Student: What are we starting from?

Tutor: The target is a hydrogenase maturation protease: MGCVNGMIKAIGIGNRLMMDDGIAIEILENLKNNLESMGIQVIIGETDFQSCFHQLKEDDFVIILDAAYSGKAAGSIHLYNLEEVITTYGETGFQHDMSIFDLMRLYSNPLRGCLIGIEAAEAGFGCELSEALKGVFNEICLEVERIICEKVRWFSGYVK

Student: And the binder?

Tutor: A minibinder of 64 residues: SMTEEEAANLLKDAYRRLGLEPPEASRREILEMMLEKLRKYKNPKHREMREVVIEVVKEALRRS

Folding the sequences together gives this model.
């Protein structure tokens, strides 16, 4: 049996100066203490995708949070396996997923994990969430935490 | 807490996404708009971030 050194890493990407584009970062900062207590490394990536990927190891399970711009109801949550996203990129509606997914393709092979997209209401210049996302923020955090906990159980069972 | 380098990167990304290409005058107008908007925020939750970003914008204006 090989060395099992993989960790679960939750990465939030987006620009907090562009209103709802910061939703993933706001969620992870809210959940940070809980997630770290579960052994999850929280990475606030913002727009520095290359630095984020230098922290990843082949055995990691990577959970990426990002804003979505697909025309669905604000605050709705979309869940994709990373393999699915990499092979069908461009159909997901994520505005800055080109650069992060280009880097994922470059490092390619065995990144396991998922993408959690949170539908944005507004992404203009501003350092606060839209009123729409503020109104459902706690609900989004609870659902994202529930999803992450399920992935932790799956990953723990798989590698142990 | 946000560093000045992180703030500068976020401002560059915001500038690009606002759809503006930089001739110098247009850049100054965007930076002034950003500064004015940031100064109007009162929410204490993001005060530290806003203060760092404000200083980066002010430095960029001094150099232009």
């Amino acid at each position: 049996m090989g060395c099992v050194n993989g960790m679960i890493k939750a990465i939030g990407i987006g620009n907090r100066l562009m209103m709802d584009d910061g939703i993933a970062i706001e969620i992870l900062e809210n959940l940070k203490n809980n997630l770290e207590s579960m052994g999850i490394q929280v990475i606030i990536g913002e727009t520095d995708f290359q630095s984020c990927f230098h922290q990843l190891k082949e055995d990691d399970f990577v959970i990426i949070l990002d804003a979505a711009y697909s025309g669905k109801a604000a605050g709705s949550i979309h869940l994709y396996n990373l393999e699915e996203v990499i092979t069908t990129y461009g159909e997901t509606g994520f505005q800055h997923d080109m650069s992060i997914f280009d880097l994922m393709r470059l490092y390619s092979n065995p990144l396991r994990g998922c993408l959690i997209g949170i539908e944005a209401a507004e992404a203009g210049f501003g350092c606060e969430l839209s009123e729409a996302l503020k109104g459902v923020f706690n609900e989004i955090c609870l659902e994202v935490e529930r999803i992450i906990c399920e992935k932790v159980r799956w990953f723990s069972g798989y590698v142990k | 807490s946000m560093t000045e380098e992180e703030a500068a990167n976020l401002l560059k990304d915001a500038y690009r996404r606002l759809g503006l290409e930089p001739p110098e005058a247009s850049r100054r107008e965007i930076l002034e708009m950003m500064l004015e908007k940031l100064r109007k925020y009162k929410n204490p939750k993001h005060r530290e971030m806003r203060e760092v970003v404000i200083e980066v914008v002010k430095e960029a204006l001094r150099r232009s």

All structures and outcomes here are computed, and would need experiments to confirm them.

Student: How does it sit?

Tutor: Its three helices meet mostly loops on the target. Binder residues L11, A14, L18, M34, K37 and L38 surround the target's F125, while L10, L11, M49 and V53 touch the target's L17. The binder's R17 and K45 form salt bridges with the target's D21 and E26. Each trial is compared with the template, the best design so far.

Student: Trial 1 is N9R, in helix 1, where the asparagine grazes the target's T47. What happens?

Tutor: It ranks higher and becomes the template. Arginine brushes the target's T47 and D48, and the binder's H46 gains a hydrogen bond to the target's E26. A positive charge near acidic D48 may help, though the contact is light.

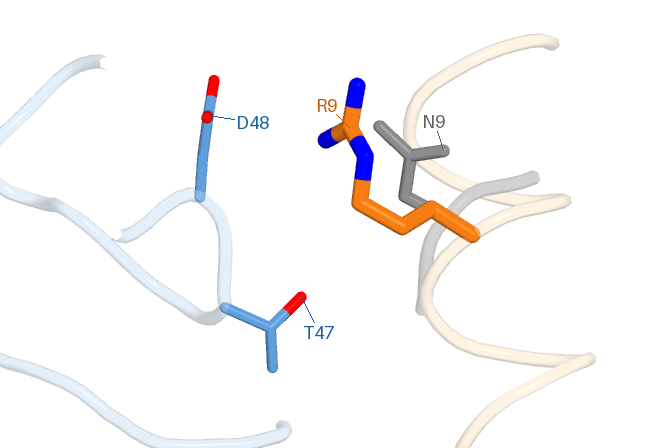
N9R near target T47 and D48, with the old side chain gray, the new one orange and target residues blue. Only one of the repeated predictions is pictured each time, with dashes for its possible hydrogen bonds; some don't hold up in repeat predictions, and the text doesn't count them.

Student: Trial 2 is K37R, in helix 2. The lysine lies against the target's F125.

Tutor: This comes out behind in the prediction. Arginine still touches F125, so the contacts offer no clear explanation; perhaps its broader tip fits less well.

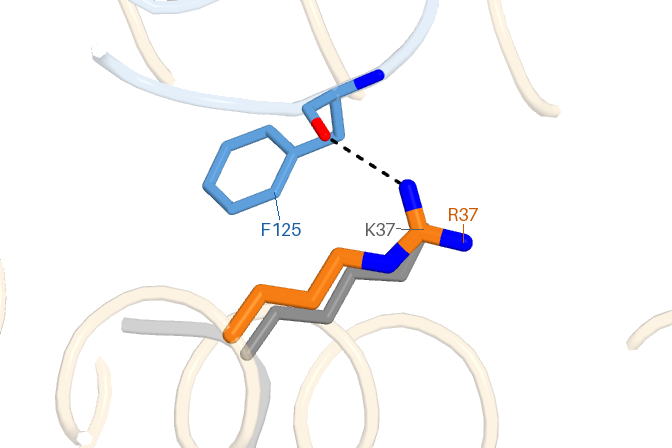
K37R beside target F125.

Student: Trial 3 combines L11I and R17L in helix 1. L11 touches the target's L17 and F125; R17 meets its M18, pairs with D21 and hydrogen-bonds to Y69.

Tutor: The pair ranks far lower, with no reliable pose. Leucine cannot make arginine's polar bonds, and isoleucine branches closer to the backbone than leucine. Either could be responsible.

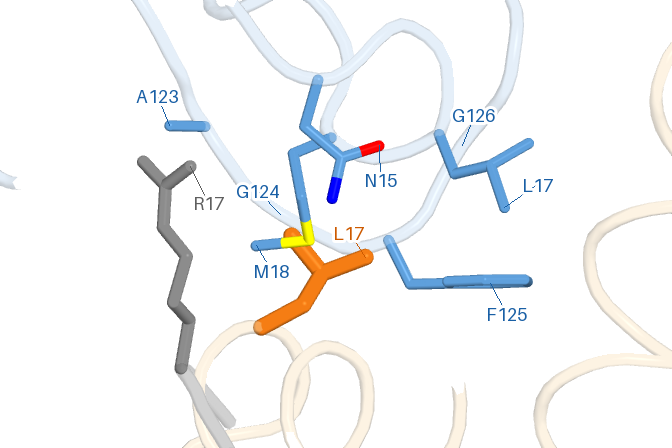
R17L overlaid on the template's pose, near target N15, M18 and F125.

Student: What about L20I in trial 4? That loop leucine has no lasting contact with the target.

Tutor: It ranks lower. Isoleucine makes no lasting contact either, so the interface doesn't tell us why.

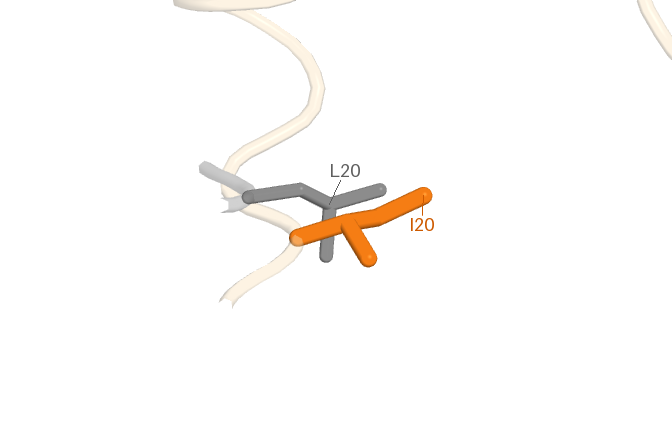
L20I, with no target residue close enough to draw.

Student: Trial 5 pairs K37Y with N43H, changing the lysine on the target's F125 and a loop asparagine that skims its E128.

Tutor: The prediction puts it far behind and cannot place the binder confidently. Tyrosine might crowd F125, but its effect can't be separated from the histidine's.

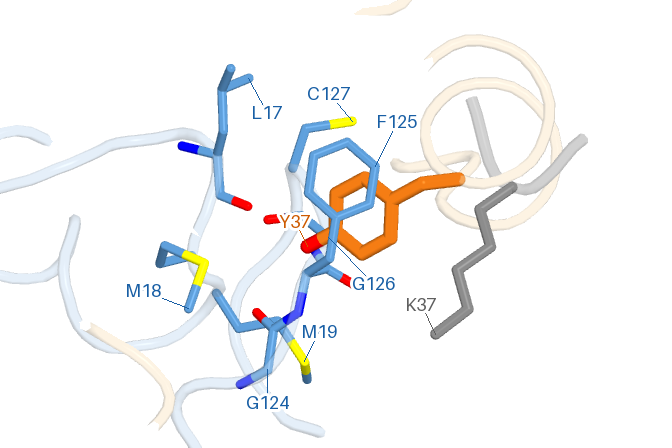
K37Y overlaid on the template's pose, near target M18, F125 and G126.

Student: Trial 6 changes that asparagine beside E128 alone, with N43R.

Tutor: It ranks far lower, and the pose becomes uncertain. An opposite charge nearby doesn't guarantee a salt bridge. The loop may need a small side chain here.

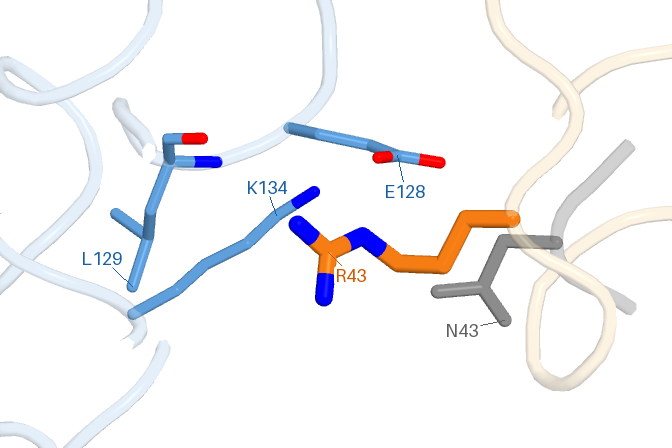
N43R overlaid on the template's pose, near target E128, L129 and K134.

Student: Trial 7 brings L11E and A14V to helix 1. Both original residues touch the target's F125, with L11 also on L17 and A14 on M18.

Tutor: Together they come out far behind, without a dependable pose. Burying a charge among hydrophobic residues is usually costly, and valine may need more room than alanine leaves. Both could contribute.

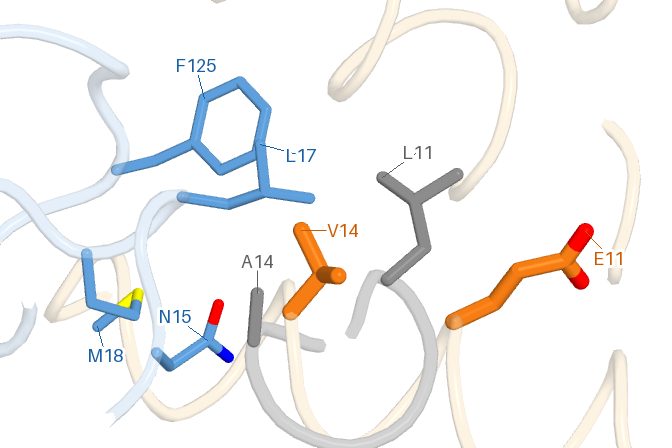
L11E and A14V overlaid on the template's pose, near target L17, M18 and F125.

Student: Trial 8 is K45Y, at the loop lysine paired with the target's E26.

Tutor: That ranks far lower, with no convincing placement. Tyrosine cannot form the salt bridge, and its ring may also be awkward there.

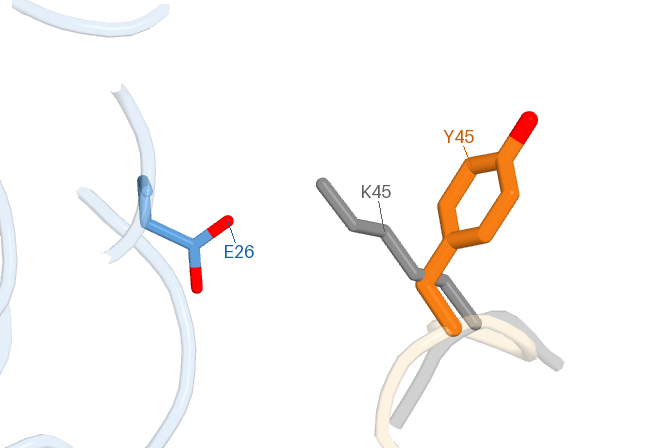
K45Y overlaid on the template's pose, beside target E26.

Student: Trial 9 changes the same lysine with K45Q, and adds R50Y in helix 3, where arginine rests on the target's C127.

Tutor: It comes out behind. Y50 still touches C127, but Q45 has no steady partner, and the binder's H46 also loses its bond to E26. Releasing E26 is a plausible cost, although R50Y may play a part.

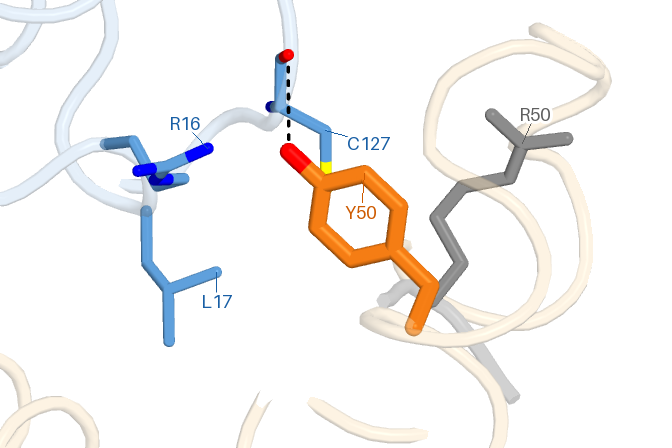
R50Y near target R16, L17 and C127.

Student: Trial 10 is R17E with Y41F. R17 pairs with the target's D21; Y41, in a loop, lies along its G126, C127 and E128 and hydrogen-bonds to the C127 backbone.

Tutor: This variant ranks far lower and has no trustworthy pose. Glutamate would face a like charge in D21, while phenylalanine lacks tyrosine's hydroxyl. This trial can't divide the cost between them.

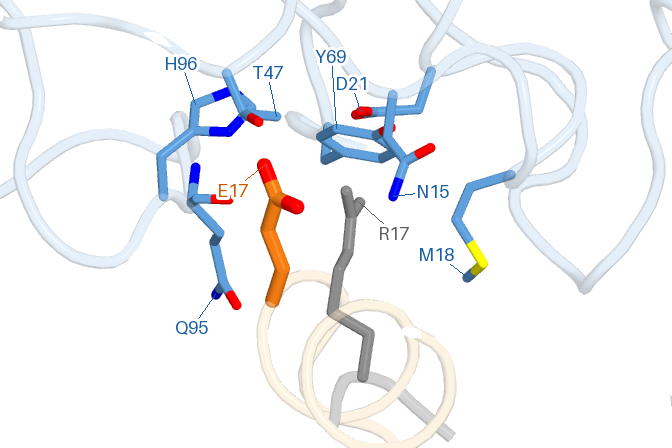
R17E overlaid on the template's pose, near target M18, D21 and Y69.

Student: Trial 11 makes A14I and V53I. The alanine touches the target's M18 and F125, and the helix 3 valine touches its L17.

Tutor: They come out far behind, leaving the placement uncertain. Both add bulk where space may be tight. A14V also appeared in a pair that ranked far lower, though neither trial isolates position 14.

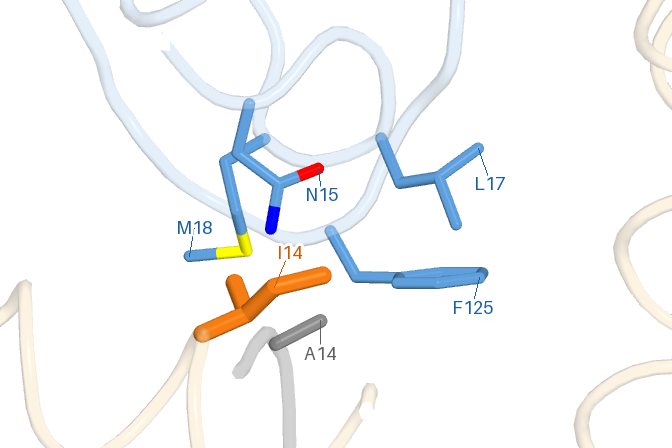
A14I overlaid on the template's pose, near target L17, M18 and F125.

Student: Trial 12 is K37A, shortening the lysine against the target's F125.

Tutor: It ranks far lower, and no clear pose emerges. Taken with the arginine and tyrosine variants, this suggests that lysine's long, slender chain is a particularly good cover for the ring.

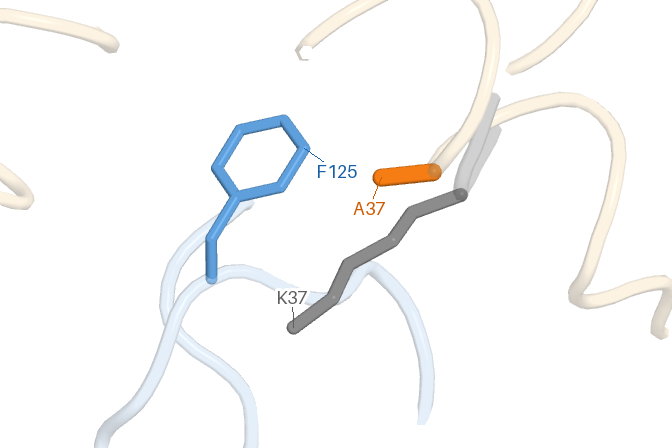
K37A overlaid on the template's pose, beside target F125.

Student: Trial 13 takes Y41F alone, at the tyrosine bonded to the target's C127 backbone.

Tutor: It comes out behind. The ring stays on G126 and C127, but the hydrogen bond and the E128 contact go. The binder's N43 settles against E128, while its R50 leaves C127. The hydroxyl probably helps anchor this loop. The drop is smaller than in trial 10, suggesting that R17E added to that one.

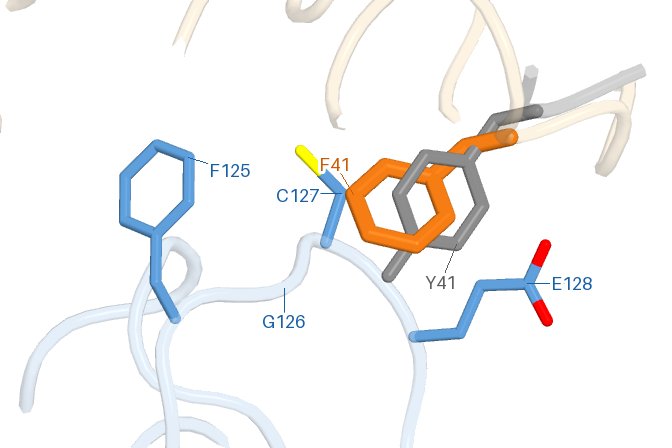
Y41F beside target F125, G126, C127 and E128.

Student: Trial 14 has R50I and V53W in helix 3, where the originals touch the target's C127 and L17, respectively.

Tutor: The pair ranks far lower, with no reliable pose. Tryptophan may be too large and isoleucine too short, but neither is tested alone.

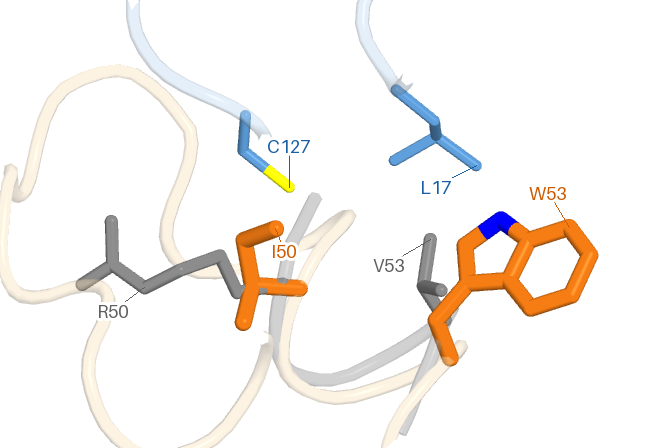
R50I and V53W near target L17 and C127.

Student: Trial 15 is H46E. This loop histidine hydrogen-bonds to the target's E26.

Tutor: The prediction leaves it far behind, with the binder's position in doubt. Replacing a hydrogen-bond partner with another acid probably repels E26.

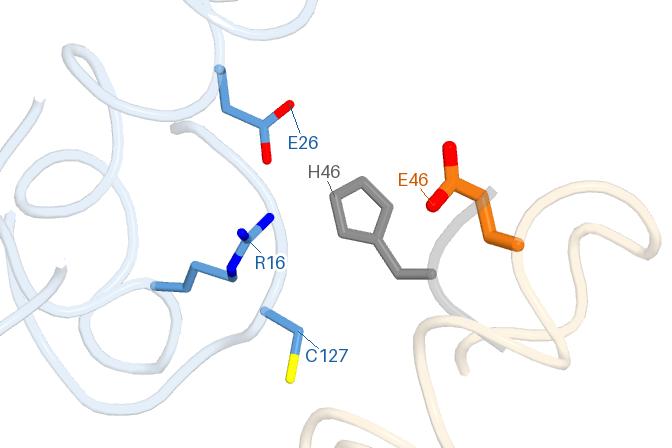
H46E overlaid on the template's pose, near target R16, E26 and C127.

Student: Trial 16 is E21I, at a loop glutamate with no steady target contact.

Tutor: It ranks lower. Isoleucine finds no partner either, but the binder's R17 no longer packs against the target's D21, and its R50 leaves C127. The binder's E6 also approaches the target's like-charged E46. The effect seems indirect.

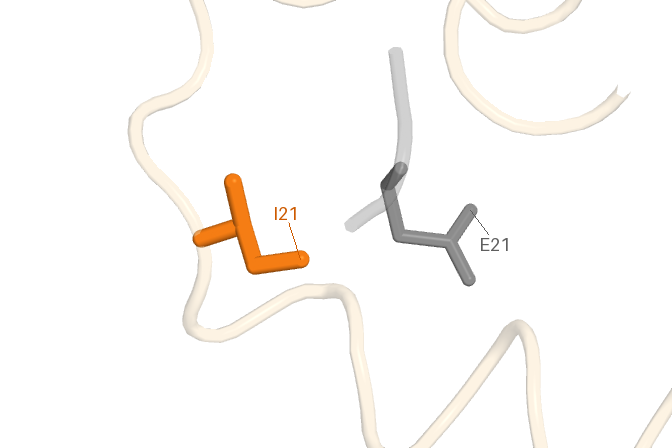
E21I with the earlier binder overlaid on the new pose, and no target residue close enough to draw.

Student: Trial 17 reverses charges with E6K in helix 1 and R27E in helix 2. Neither original holds a steady contact.

Tutor: This comes out ahead, and both mutations enter the template. K6 forms a salt bridge with the target's E46, and the binder's M49 gains contact with the target's L17. E27 has no steady target contact. The bridge is the likeliest explanation, though E6K is not isolated.

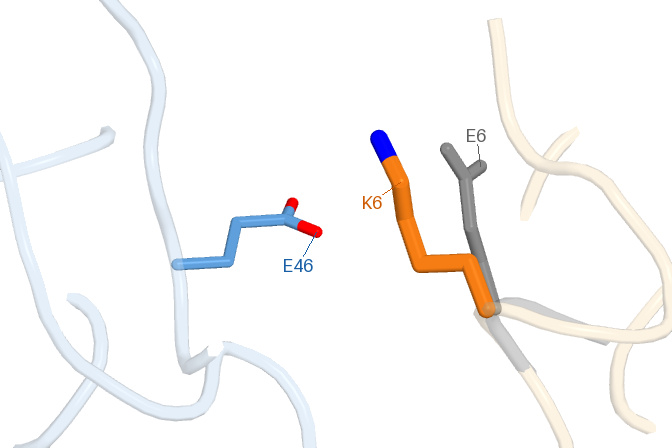
E6K beside target E46.

Student: Trial 18 is L10M with M34S. L10, in helix 1, touches the target's N15, L17 and T47, with a backbone hydrogen bond to N15. M34, in helix 2, touches F125.

Tutor: It ranks far lower, without a convincing pose. Small, polar serine could leave a gap beside F125, and methionine may fit differently from leucine. Their shares are unknown.

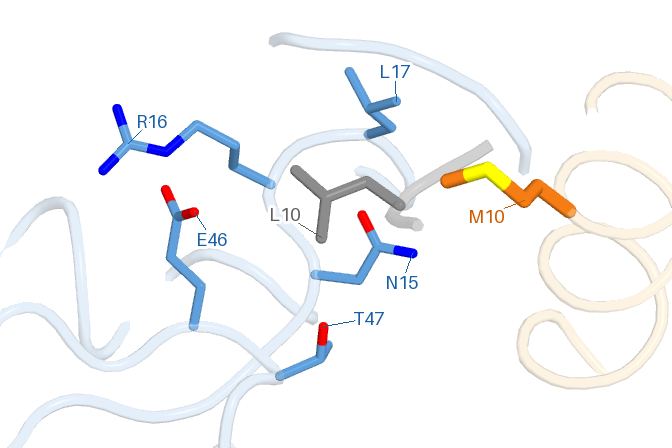
L10M overlaid on the template's pose, near target N15, L17 and T47.

Student: Trial 19 combines L20I and E21Q, in the loop that makes no steady target contact.

Tutor: The pair ranks higher and is kept. Neither new residue gains a steady contact, and a salt bridge from the binder's R16 to the target's D97 disappears, so contacts don't explain the gain. L20I alone ranked lower on an earlier template, so its effect may depend on its surroundings.

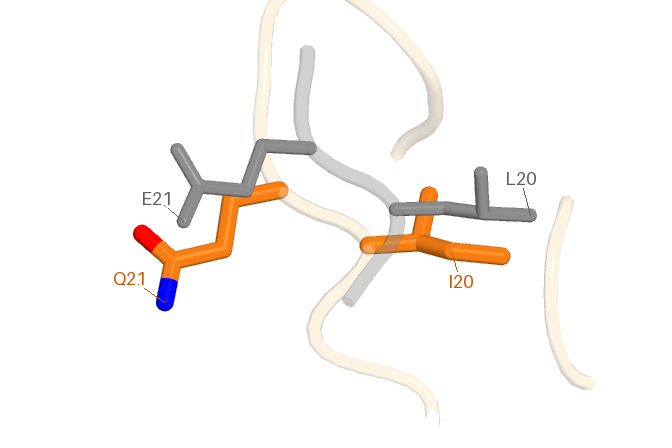
L20I and E21Q, with no target residue close enough to draw.

Student: Which design is best overall?

Tutor: The one carrying E6K, N9R, L20I, E21Q and R27E: SMTEEKAARLLKDAYRRLGIQPPEASEREILEMMLEKLRKYKNPKHREMREVVIEVVKEALRRS

It ranks far higher than the start, with a confidently predicted interface. The K6 salt bridge is not among its steady contacts, however, so that explanation remains tentative.

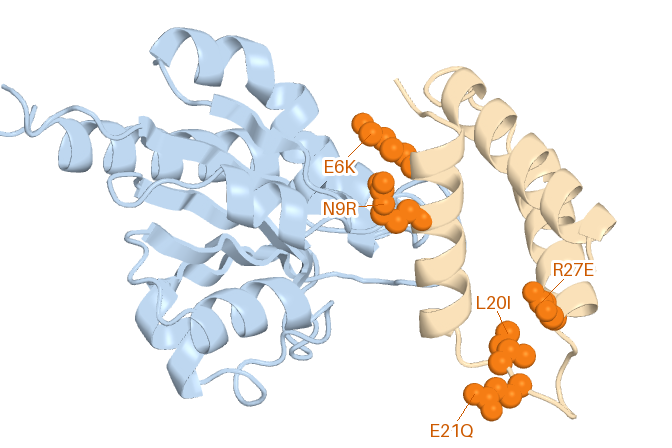
The final complex, with the target pale blue, the binder pale orange and the changed side chains as orange spheres.

Student: So what does this target want from a binder?

Tutor: The predictions favor a close hydrophobic fit around the target's L17, M18 and F125. The binder supplies leucines at 10, 11, 18 and 38, small A14, M34, V53 and the long chain of K37. Of these, only position 37 is tested alone.

Around that patch, they favor the binder's positive R17 facing the target's D21, K45 and H46 facing E26, Y41 with its hydroxyl for the C127 backbone, and small N43 beside E128. Positive residues at binder positions 6 and 9, near the target's E46 and D48, may add to this.

They argue against placing acids opposite D21 or E26, and against adding bulk, opening gaps or burying charge in the hydrophobic patch.